# Redesigning an antibody Fv against a bacterial ATP-dependent zinc protease

The target was a bacterial ATP-dependent zinc protease, or possibly one domain of it: MGKGESVRPTVGWREWVSLPDIGIDRIKGKIDTGARTSALHAVDLHQYFDEGVLRIRFRVYPVQRDSTSHLTCDAEVIDERSVKISAGVAEVRPVIRTNLCLGASCWPIDLTLTDRASMGFRLLLGRRALQRRVLVDPSRSFLSLDPTS

The starting Fv, heavy and light: VH: DVQLQESGPSLVKPSQTLSLTCSVTGDSITRGAWSWIRKFPGNRLEYMGYVLNPRLVYYNPSLKSRISITRDTSKNQYYLDLNSVTTEDTATYYCANAAHDYWGQGTLVTVSA VL: DIVLTQSPATLSVTPGNSVSLSCRASQSVINRLHWYQQKSHESPRLLIKAATTLESGIPSRFSGSGSGTDFTLSINSVETEDFGMYFCQQYEYFPFTFGGGTKLEIK

Co-folded model of the target and the binder:
Amino acid sequence: MGKGESVRPTVGWREWVSLPDIGIDRIKGKIDTGARTSALHAVDLHQYFDEGVLRIRFRVYPVQRDSTSHLTCDAEVIDERSVKISAGVAEVRPVIRTNLCLGASCWPIDLTLTDRASMGFRLLLGRRALQRRVLVDPSRSFLSLDPTS
Amino acid sequence: DVQLQESGPSLVKPSQTLSLTCSVTGDSITRGAWSWIRKFPGNRLEYMGYVLNPRLVYYNPSLKSRISITRDTSKNQYYLDLNSVTTEDTATYYCANAAHDYWGQGTLVTVSA
Amino acid sequence: DIVLTQSPATLSVTPGNSVSLSCRASQSVINRLHWYQQKSHESPRLLIKAATTLESGIPSRFSGSGSGTDFTLSINSVETEDFGMYFCQQYEYFPFTFGGGTKLEIK
Repeated sequence: MGKGESVRPTVGWREWVSLPDIGIDRIKGKIDTGARTSALHAVDLHQYFDEGVLRIRFRVYPVQRDSTSHLTCDAEVIDERSVKISAGVAEVRPVIRTNLCLGASCWPIDLTLTDRASMGFRLLLGRRALQRRVLVDPSRSFLSLDPTS
Repeated sequence: DVQLQESGPSLVKPSQTLSLTCSVTGDSITRGAWSWIRKFPGNRLEYMGYVLNPRLVYYNPSLKSRISITRDTSKNQYYLDLNSVTTEDTATYYCANAAHDYWGQGTLVTVSA
Repeated sequence: DIVLTQSPATLSVTPGNSVSLSCRASQSVINRLHWYQQKSHESPRLLIKAATTLESGIPSRFSGSGSGTDFTLSINSVETEDFGMYFCQQYEYFPFTFGGGTKLEIK
């Protein structure tokens, strides 16, 4: 452990988290150390300018298997990433920066938005979001305090 | 105050690439997005696209693969390249910031043999 | 693409009178509509942003109203410097689109 580093909590391979800046009080996130960049399943992606700032409105279904409850979210678009989805095919995804709260800690992450509904989780947390923040125990789940409790 | 100035050729032959430069003073082109708009004979305006950063660009689908908008932050300039021009690309070309409260003077580009 | 229809195409007015210019969108653009003035040999000049907000430095005789699909630019007591072309532009949906313009000319 380097000088000045805080003790990193251990998390399971999945955790309940919140994304408070976009109004998501509770969502299940997969800890995906095989991915560099985090991803959020979002639909009805609509980019627009507000006073010269590029923003995106989108809808999220934070409860798994519930297509009737949704949140409308809005955030600044800070980047765009090309993500390979199959041989010779790439998806271009907008990127937002937003605070992730996991356990007792909150910090900013970069989060790609995708409307491809192939994930078993709405939220995947990649290495860039987690590095120097947590240790992962792949044998355990939901070690951190549920944000709604 | 922010000022924008277009520069480039006034005459381009069909099938060539039209290349224009927008020089910006009074603001950094790293702040926000920067647009190209053109006005055809007959007073029809067309939004061509914008650049926000090297990975975040938008092109009007009507121009598809013919258009490229790039920037050089060290020169505080951004650029329009329009490939394979025809006489129908004859227009006055404007650069503008994303809020459209600052525009260049415009430059007339004629495409003719 | 969102079509913006401006009417009338030409509006002849005696200086001192008031006028209204119409812009109708083919679907709702909420309030994301700009109004521009363009005089001969000049670049467009932003008059009204977000349908109703007067741009800094624009005379108060200009005003904008409307939302959704129907928008109006009003000029109270037209002055000789106001003659020229007027365009509306929506920025809710890509590609951004412009209306065909209204020419304001002296009667």

The site was mostly strand. One part comprised target residues His46 to Asp50, the loop residues Glu51 and Gly52, and then Leu54 and Arg57. The other ran from target Glu76 to Arg81. Binder residues are marked heavy or light here, and numbering is sequential along each chain, with no antibody scheme applied.

However plausible they look, all the structures and binding effects below were computed, not measured. Each round was built on the running best and compared with it.

## CDR-H2 and the target's Leu54 and Asp79

Round 1 concerned heavy p.Leu56Gln, and predicted binding worsened. Heavy Leu56, in CDR-H2, had rested against target Leu54, Asp79 and Glu80. The variant could not be placed reliably on the target, so its contacts were unknown. Glutamine has a similar bulk but ends in a polar amide, which was probably a poorer partner for target Leu54.

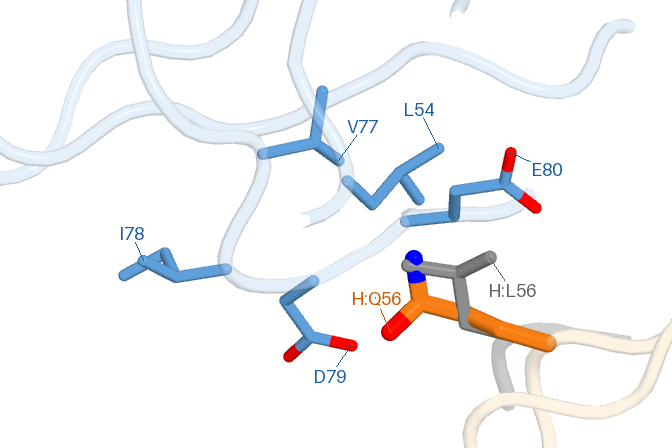
Heavy p.Leu56Gln beside target Leu54, Asp79 and Glu80, with the old side chain in gray, the new one in orange and target residues in blue. These views use one predicted model apiece and draw its polar contacts as dashes; the text follows the consensus of the predictions, so the two can differ.

In round 2, heavy p.Leu52Gln + heavy p.Arg55Pro + light p.Glu92Asp seemed unfavorable to modelled binding. Heavy Leu52 had touched target Leu54. Heavy Arg55 had formed a salt bridge with target Asp79 and a hydrogen bond to the Glu80 backbone, despite the like charge of Arg81 nearby. Light Glu92, in CDR-L3, had hydrogen-bonded to target His46 and paired with Arg57.

No trustworthy complex emerged. Proline cannot replace arginine's charge or hydrogen bonding, and aspartate has less reach than glutamate, but the blame could not be assigned to any one change.

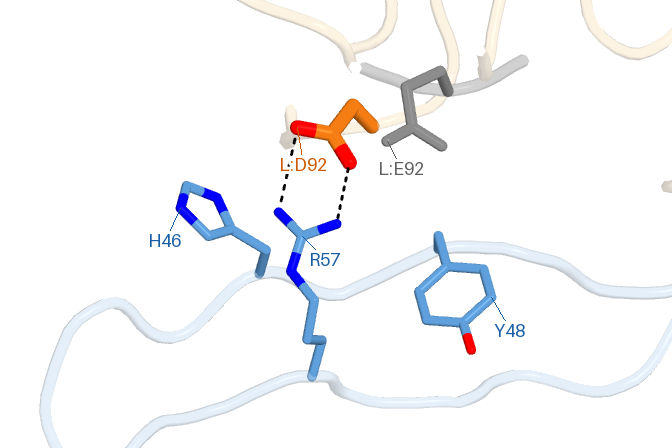
Light p.Glu92Asp with target His46, Tyr48 and Arg57.

Round 3, heavy p.Leu52Lys, gave a better predicted binder. Where leucine had leaned on target Leu54, the longer, positively charged lysine reached target Glu76 and formed a salt bridge. Target Leu54 stayed covered, since heavy Tyr50 now touched it, and heavy Leu56 gained contact with target Val77. The benefit likely came from adding a charge pair while neighbors took over the nonpolar job. This change was carried forward.

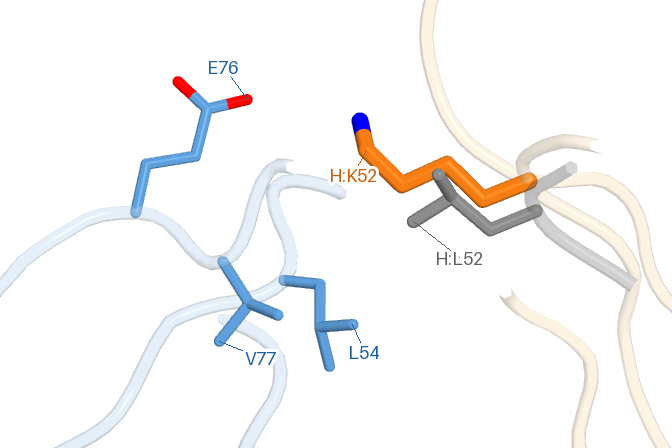
Heavy p.Leu52Lys with target Leu54, Glu76 and Val77.

## The pocket around target Phe49

The round 4 variant, heavy p.Lys52Ala + heavy p.Ala98Ile + light p.Phe94Leu, was predicted to bind much worse. Alanine could not keep the new salt bridge to target Glu76. Heavy Ala98, in CDR-H3, had sat against target Phe49 and Gly52, where isoleucine may have been too bulky. Light Phe94, in CDR-L3, had laid its ring against target Gln47 and Phe49. The binding arrangement became uncertain, and any of these changes could have contributed.

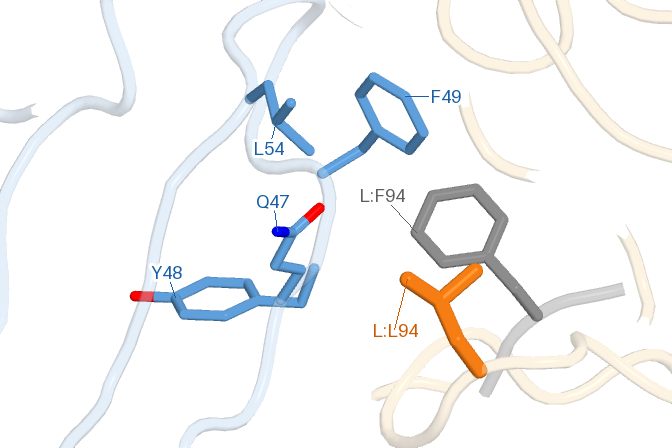
Light p.Phe94Leu with target Gln47, Tyr48, Phe49 and Leu54.

Round 5 brought heavy p.Tyr50Pro, and computed binding fell sharply. Heavy Tyr50, at the start of CDR-H2, had spanned target Phe49 and Leu54. With proline, the model found no dependable fit. Proline removes both the aromatic surface and a backbone NH, so it may have disturbed the binder's own strand as well as the contact.

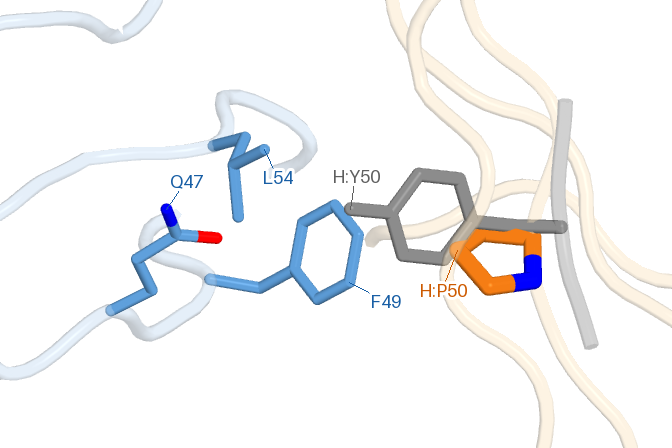
Heavy p.Tyr50Pro with target Gln47, Phe49 and Leu54.

In round 6, heavy p.Tyr50Arg appeared to work against predicted binding. Arginine still lay against target Phe49 and added a hydrogen bond to the Gly52 backbone, but it gave up Leu54. Heavy Tyr58 picked up that residue and hydrogen-bonded to target Gln47 and Glu80. Meanwhile, heavy Ala33 and Ala98 both lost contact with target Phe49. The new polar bonds apparently did not make up for a looser enclosure of that ring.

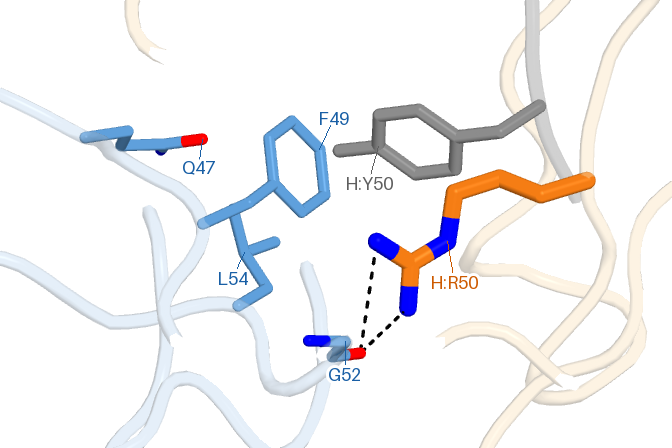
Heavy p.Tyr50Arg with target Gln47, Phe49, Gly52 and Leu54.

## The strand from target His46 to Phe49 and its surroundings

Round 7, light p.Arg32Leu, produced a weaker binder in the model. Light Arg32, in CDR-L1, had lain against target Tyr48, close to the like charge of target Arg57. Leucine kept the Tyr48 contact and removed the apparent repulsion, so the contacts did not explain the loss. Arginine can make a cation–π interaction with an aromatic ring, and that may have been missed.

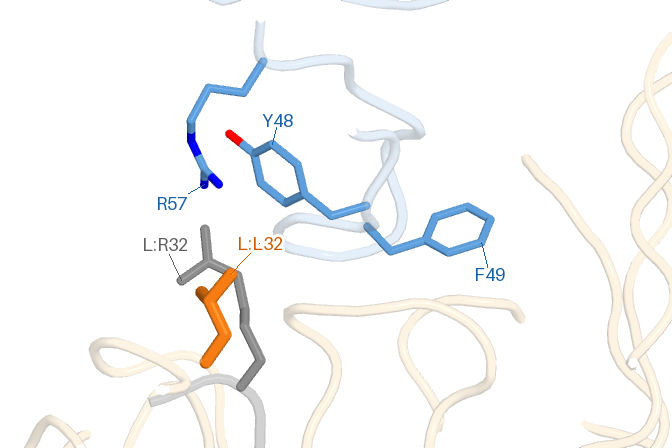
Light p.Arg32Leu with target Tyr48, Phe49 and Arg57.

The heavy p.Tyr50Asp variant of round 8 was expected to bind far worse. Tyrosine's contacts with target Phe49 and Leu54 gave way to a complex too uncertain to interpret. A short carboxylate offers little surface to those nonpolar side chains, and shielding it from water beside them would presumably be costly.

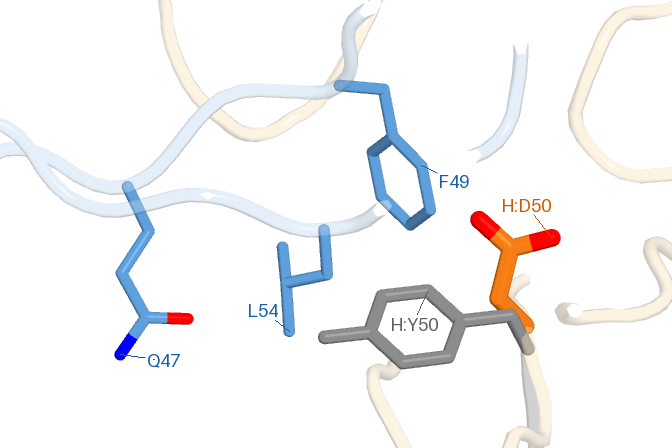
Heavy p.Tyr50Asp with target Gln47, Phe49 and Leu54.

For round 9 the change was light p.Tyr93Lys, and predicted binding declined. Both the old and new side chains at this CDR-L3 position touched target His46, so no contact was visibly lost. A flat ring may simply suit the histidine better than a flexible, positively charged chain does.

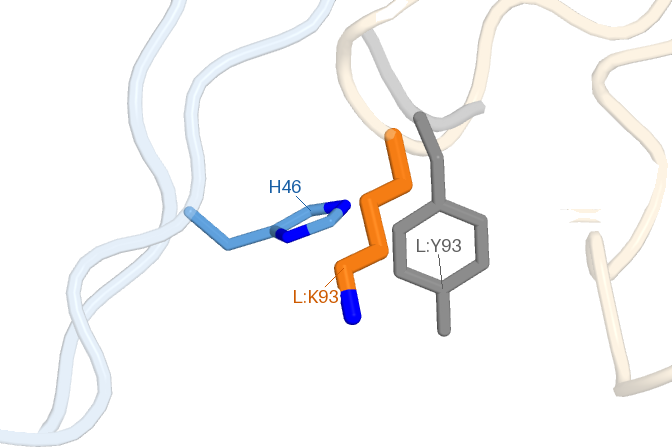
Light p.Tyr93Lys with target His46.

In round 10, heavy p.Leu56Ala + heavy p.Ala98Gly + light p.Phe96Leu looked strongly unfavorable to computed binding. Heavy Leu56 had covered target Leu54, Val77 and Asp79. Heavy Ala98 had met target Phe49 and Gly52, and light Phe96, in CDR-L3, had also touched Phe49. Every change made a side chain smaller, and no credible binding geometry remained. Too much nonpolar surface may have gone at once, though the individual effects could not be separated.

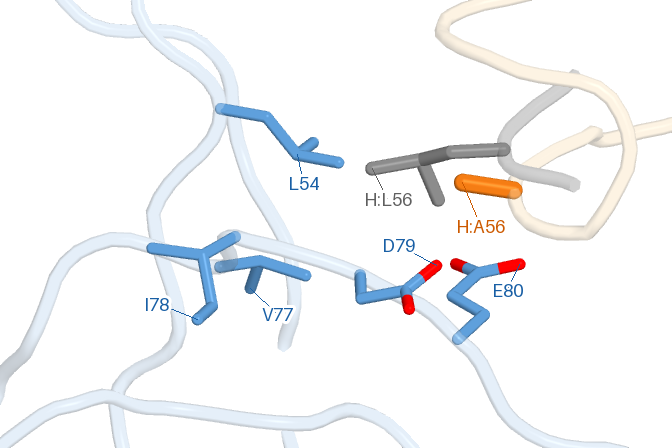
Heavy p.Leu56Ala with target Leu54, Val77, Ile78, Asp79 and Glu80.

Round 11, light p.Glu92Asn, yielded a much worse predicted binder. Light Glu92 had tied the loop to target His46 through backbone and side-chain hydrogen bonds, and to Arg57 through a salt bridge. The variant's position on the target was unresolved. Asparagine is both shorter and neutral, so lost reach, lost charge or both could have been responsible.

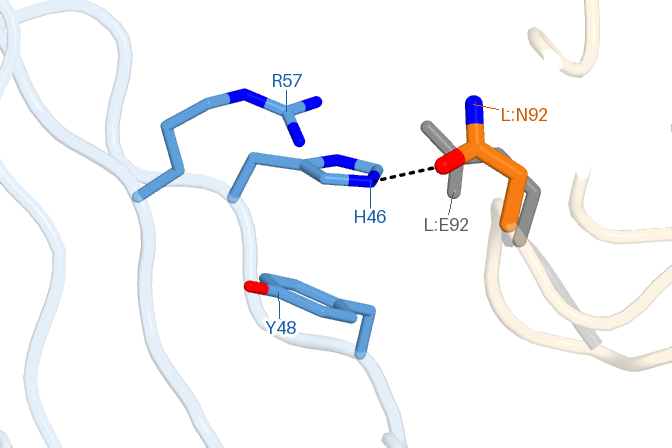
Light p.Glu92Asn with target His46, Tyr48 and Arg57.

## CDR loops around the rim

The round 12 variant, heavy p.Asn53Thr + light p.Ile30Leu + light p.Tyr91Glu, bound the target better in the model. In CDR-H2, heavy Asn53 had hydrogen-bonded to the backbone of target Ile78, whereas threonine bonded to Asp79, for which a hydroxyl is a good donor. In CDR-L1, light Ile30 had made no consistent contact, and leucine only grazed target Arg57. In CDR-L3, light Glu91 stayed against target Phe49, as the tyrosine had.

The new hydrogen bond was a possible source of the gain, but none of these changes was tested alone. All three entered the running best.

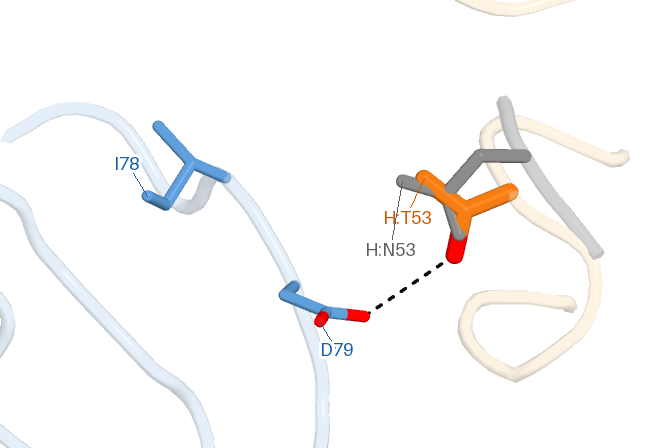
Heavy p.Asn53Thr with target Ile78 and Asp79.

Round 13 tested heavy p.Ile29Val, and predicted binding held about level. Neither residue at this CDR-H1 position made lasting contact with the target. Trimming a carbon from a branched nonpolar side chain away from the interface evidently mattered little, and the running best kept isoleucine.

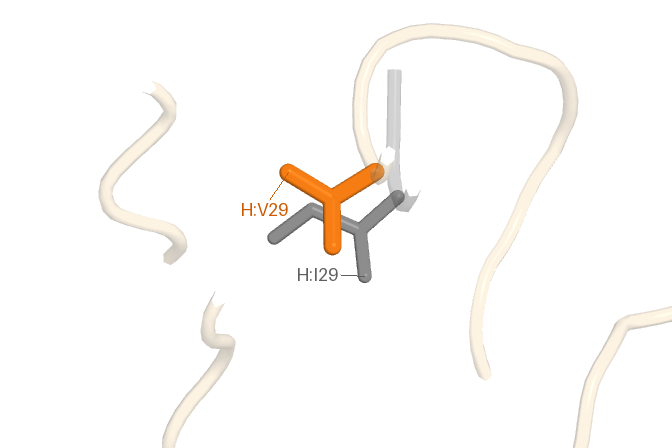
Heavy p.Ile29Val, with no target residue near enough to be drawn.

In round 14, light p.Tyr93Phe seemed inconsequential for modelled binding. Phenylalanine met target His46 just as tyrosine had. Together with the lysine result, this suggested that the ring was the useful part and the hydroxyl was dispensable. Tyrosine stayed in the running best.

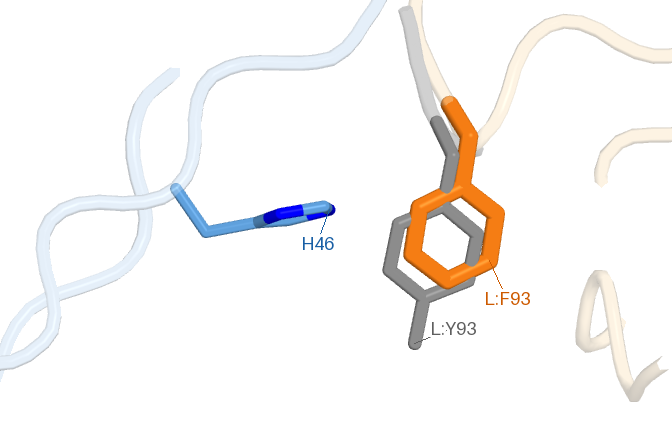
Light p.Tyr93Phe with target His46.

## Heavy and light walls beside target Phe49

Round 15, heavy p.Tyr50Ala, gave a poorer predicted binder. Alanine reached neither target Phe49 nor Leu54, and the hydrogen bond from heavy Thr53 to target Asp79 also disappeared. Light Arg32 gained a hydrogen bond to the target Phe49 backbone, but that apparently did not compensate for the missing ring.

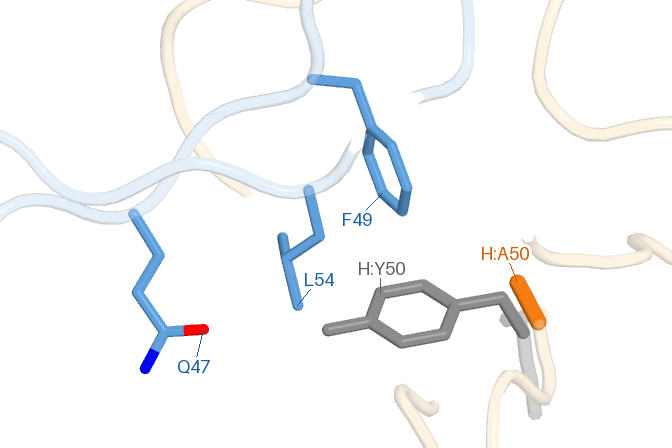
Heavy p.Tyr50Ala with target Gln47, Phe49 and Leu54.

The heavy p.Tyr50Leu variant of round 16 was computed to bind much worse. Leucine kept contact with target Phe49 but not Leu54, which heavy Tyr58 took over while hydrogen-bonding to target Gln47. Heavy Thr53 lost its bond to target Asp79, and light Phe94 lost contact with Gln47.

The contacts did not explain why leucine cost more than alanine. Still, nonpolar character alone was not enough. No replacement tried here had been seen to span both target Phe49 and Leu54, which suggested that tyrosine's shape mattered.

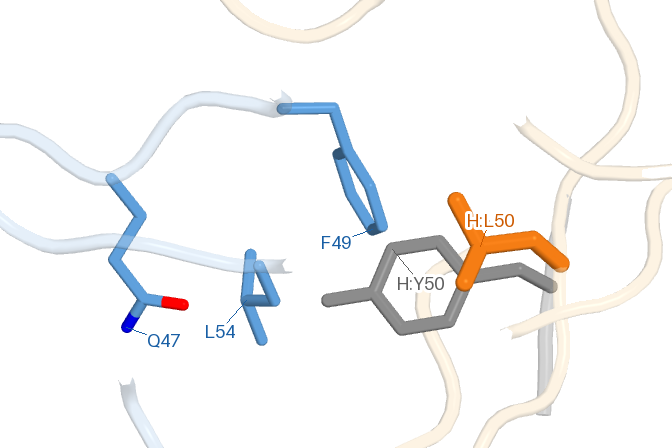
Heavy p.Tyr50Leu with target Gln47, Phe49 and Leu54.

Round 17 concerned light p.Phe96Gly, and predicted binding improved. The phenylalanine had touched target Phe49, while glycine made no stable target contact. Nearby, however, light Phe94 gained contact with target Tyr48. Removing the ring may have relieved crowding, or given CDR-L3 the flexibility to settle closer to the strand. The change was kept.

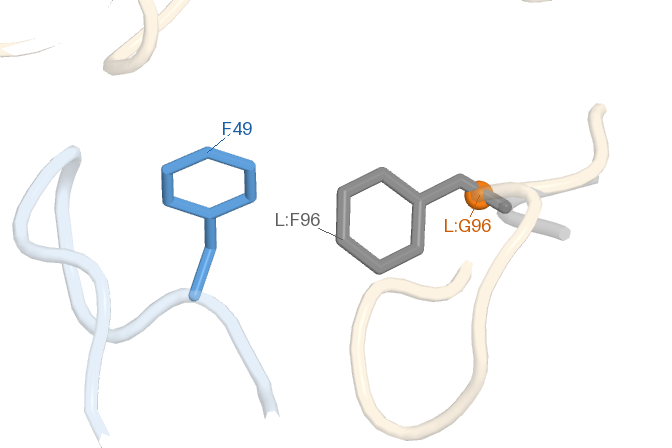
Light p.Phe96Gly with target Phe49.

## The resulting interface

The best design overall carried heavy p.Leu52Lys + heavy p.Asn53Thr + light p.Ile30Leu + light p.Tyr91Glu + light p.Phe96Gly. It was predicted to bind far better than the starting Fv, although confidence in its modelled interface was only moderate.

Its sequences: VH: DVQLQESGPSLVKPSQTLSLTCSVTGDSITRGAWSWIRKFPGNRLEYMGYVKTPRLVYYNPSLKSRISITRDTSKNQYYLDLNSVTTEDTATYYCANAAHDYWGQGTLVTVSA VL: DIVLTQSPATLSVTPGNSVSLSCRASQSVLNRLHWYQQKSHESPRLLIKAATTLESGIPSRFSGSGSGTDFTLSINSVETEDFGMYFCQQEEYFPGTFGGGTKLEIK

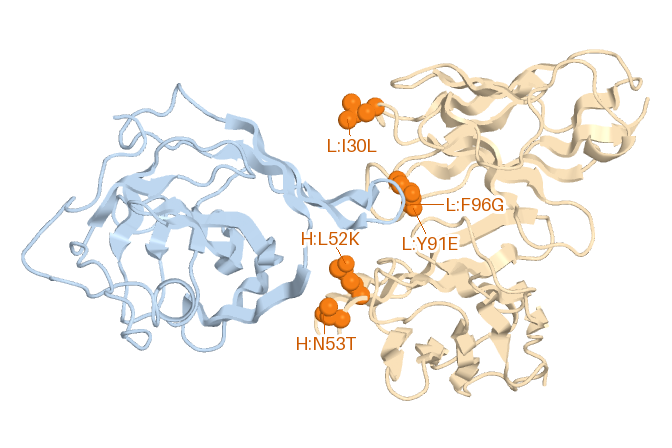
The whole final complex, with the target in pale blue, the binder in pale orange and side chains that differ from the start as orange spheres.

## What this target wanted from a binder

The predictions favored a close but uncrowded enclosure of target Phe49. Heavy Tyr50 was the best-supported part, spanning target Phe49 and Leu54, and proline, arginine, aspartate, alanine and leucine all fared worse there. Glycine was preferred to phenylalanine at light 96. Small heavy Ala33 and Ala98, aromatic light Phe94, and light Glu91, with a backbone hydrogen bond to target Phe49, completed the final pocket, though none was tested alone.

Along the acidic stretch from target Glu76 to Glu80, the models favored positive charges and hydrogen-bond donors. Heavy Lys52 paired with target Glu76, while heavy Arg55 and Thr53 engaged Asp79, with only the lysine's benefit isolated. Beside them, heavy 56 did better with nonpolar leucine than with glutamine.

Near target His46, Tyr48 and Arg57, the predictions favored glutamate at light 92, an aromatic ring at light 93 and arginine at light 32. Asparagine, lysine and leucine, respectively, were the replacements to avoid. Light Lys49, a framework residue that was never varied, kept a salt bridge to target Glu51. Judging by contacts alone was also worth avoiding, since removing an apparent charge repulsion at light 32 lowered predicted binding, while giving up an aromatic contact at light 96 raised it.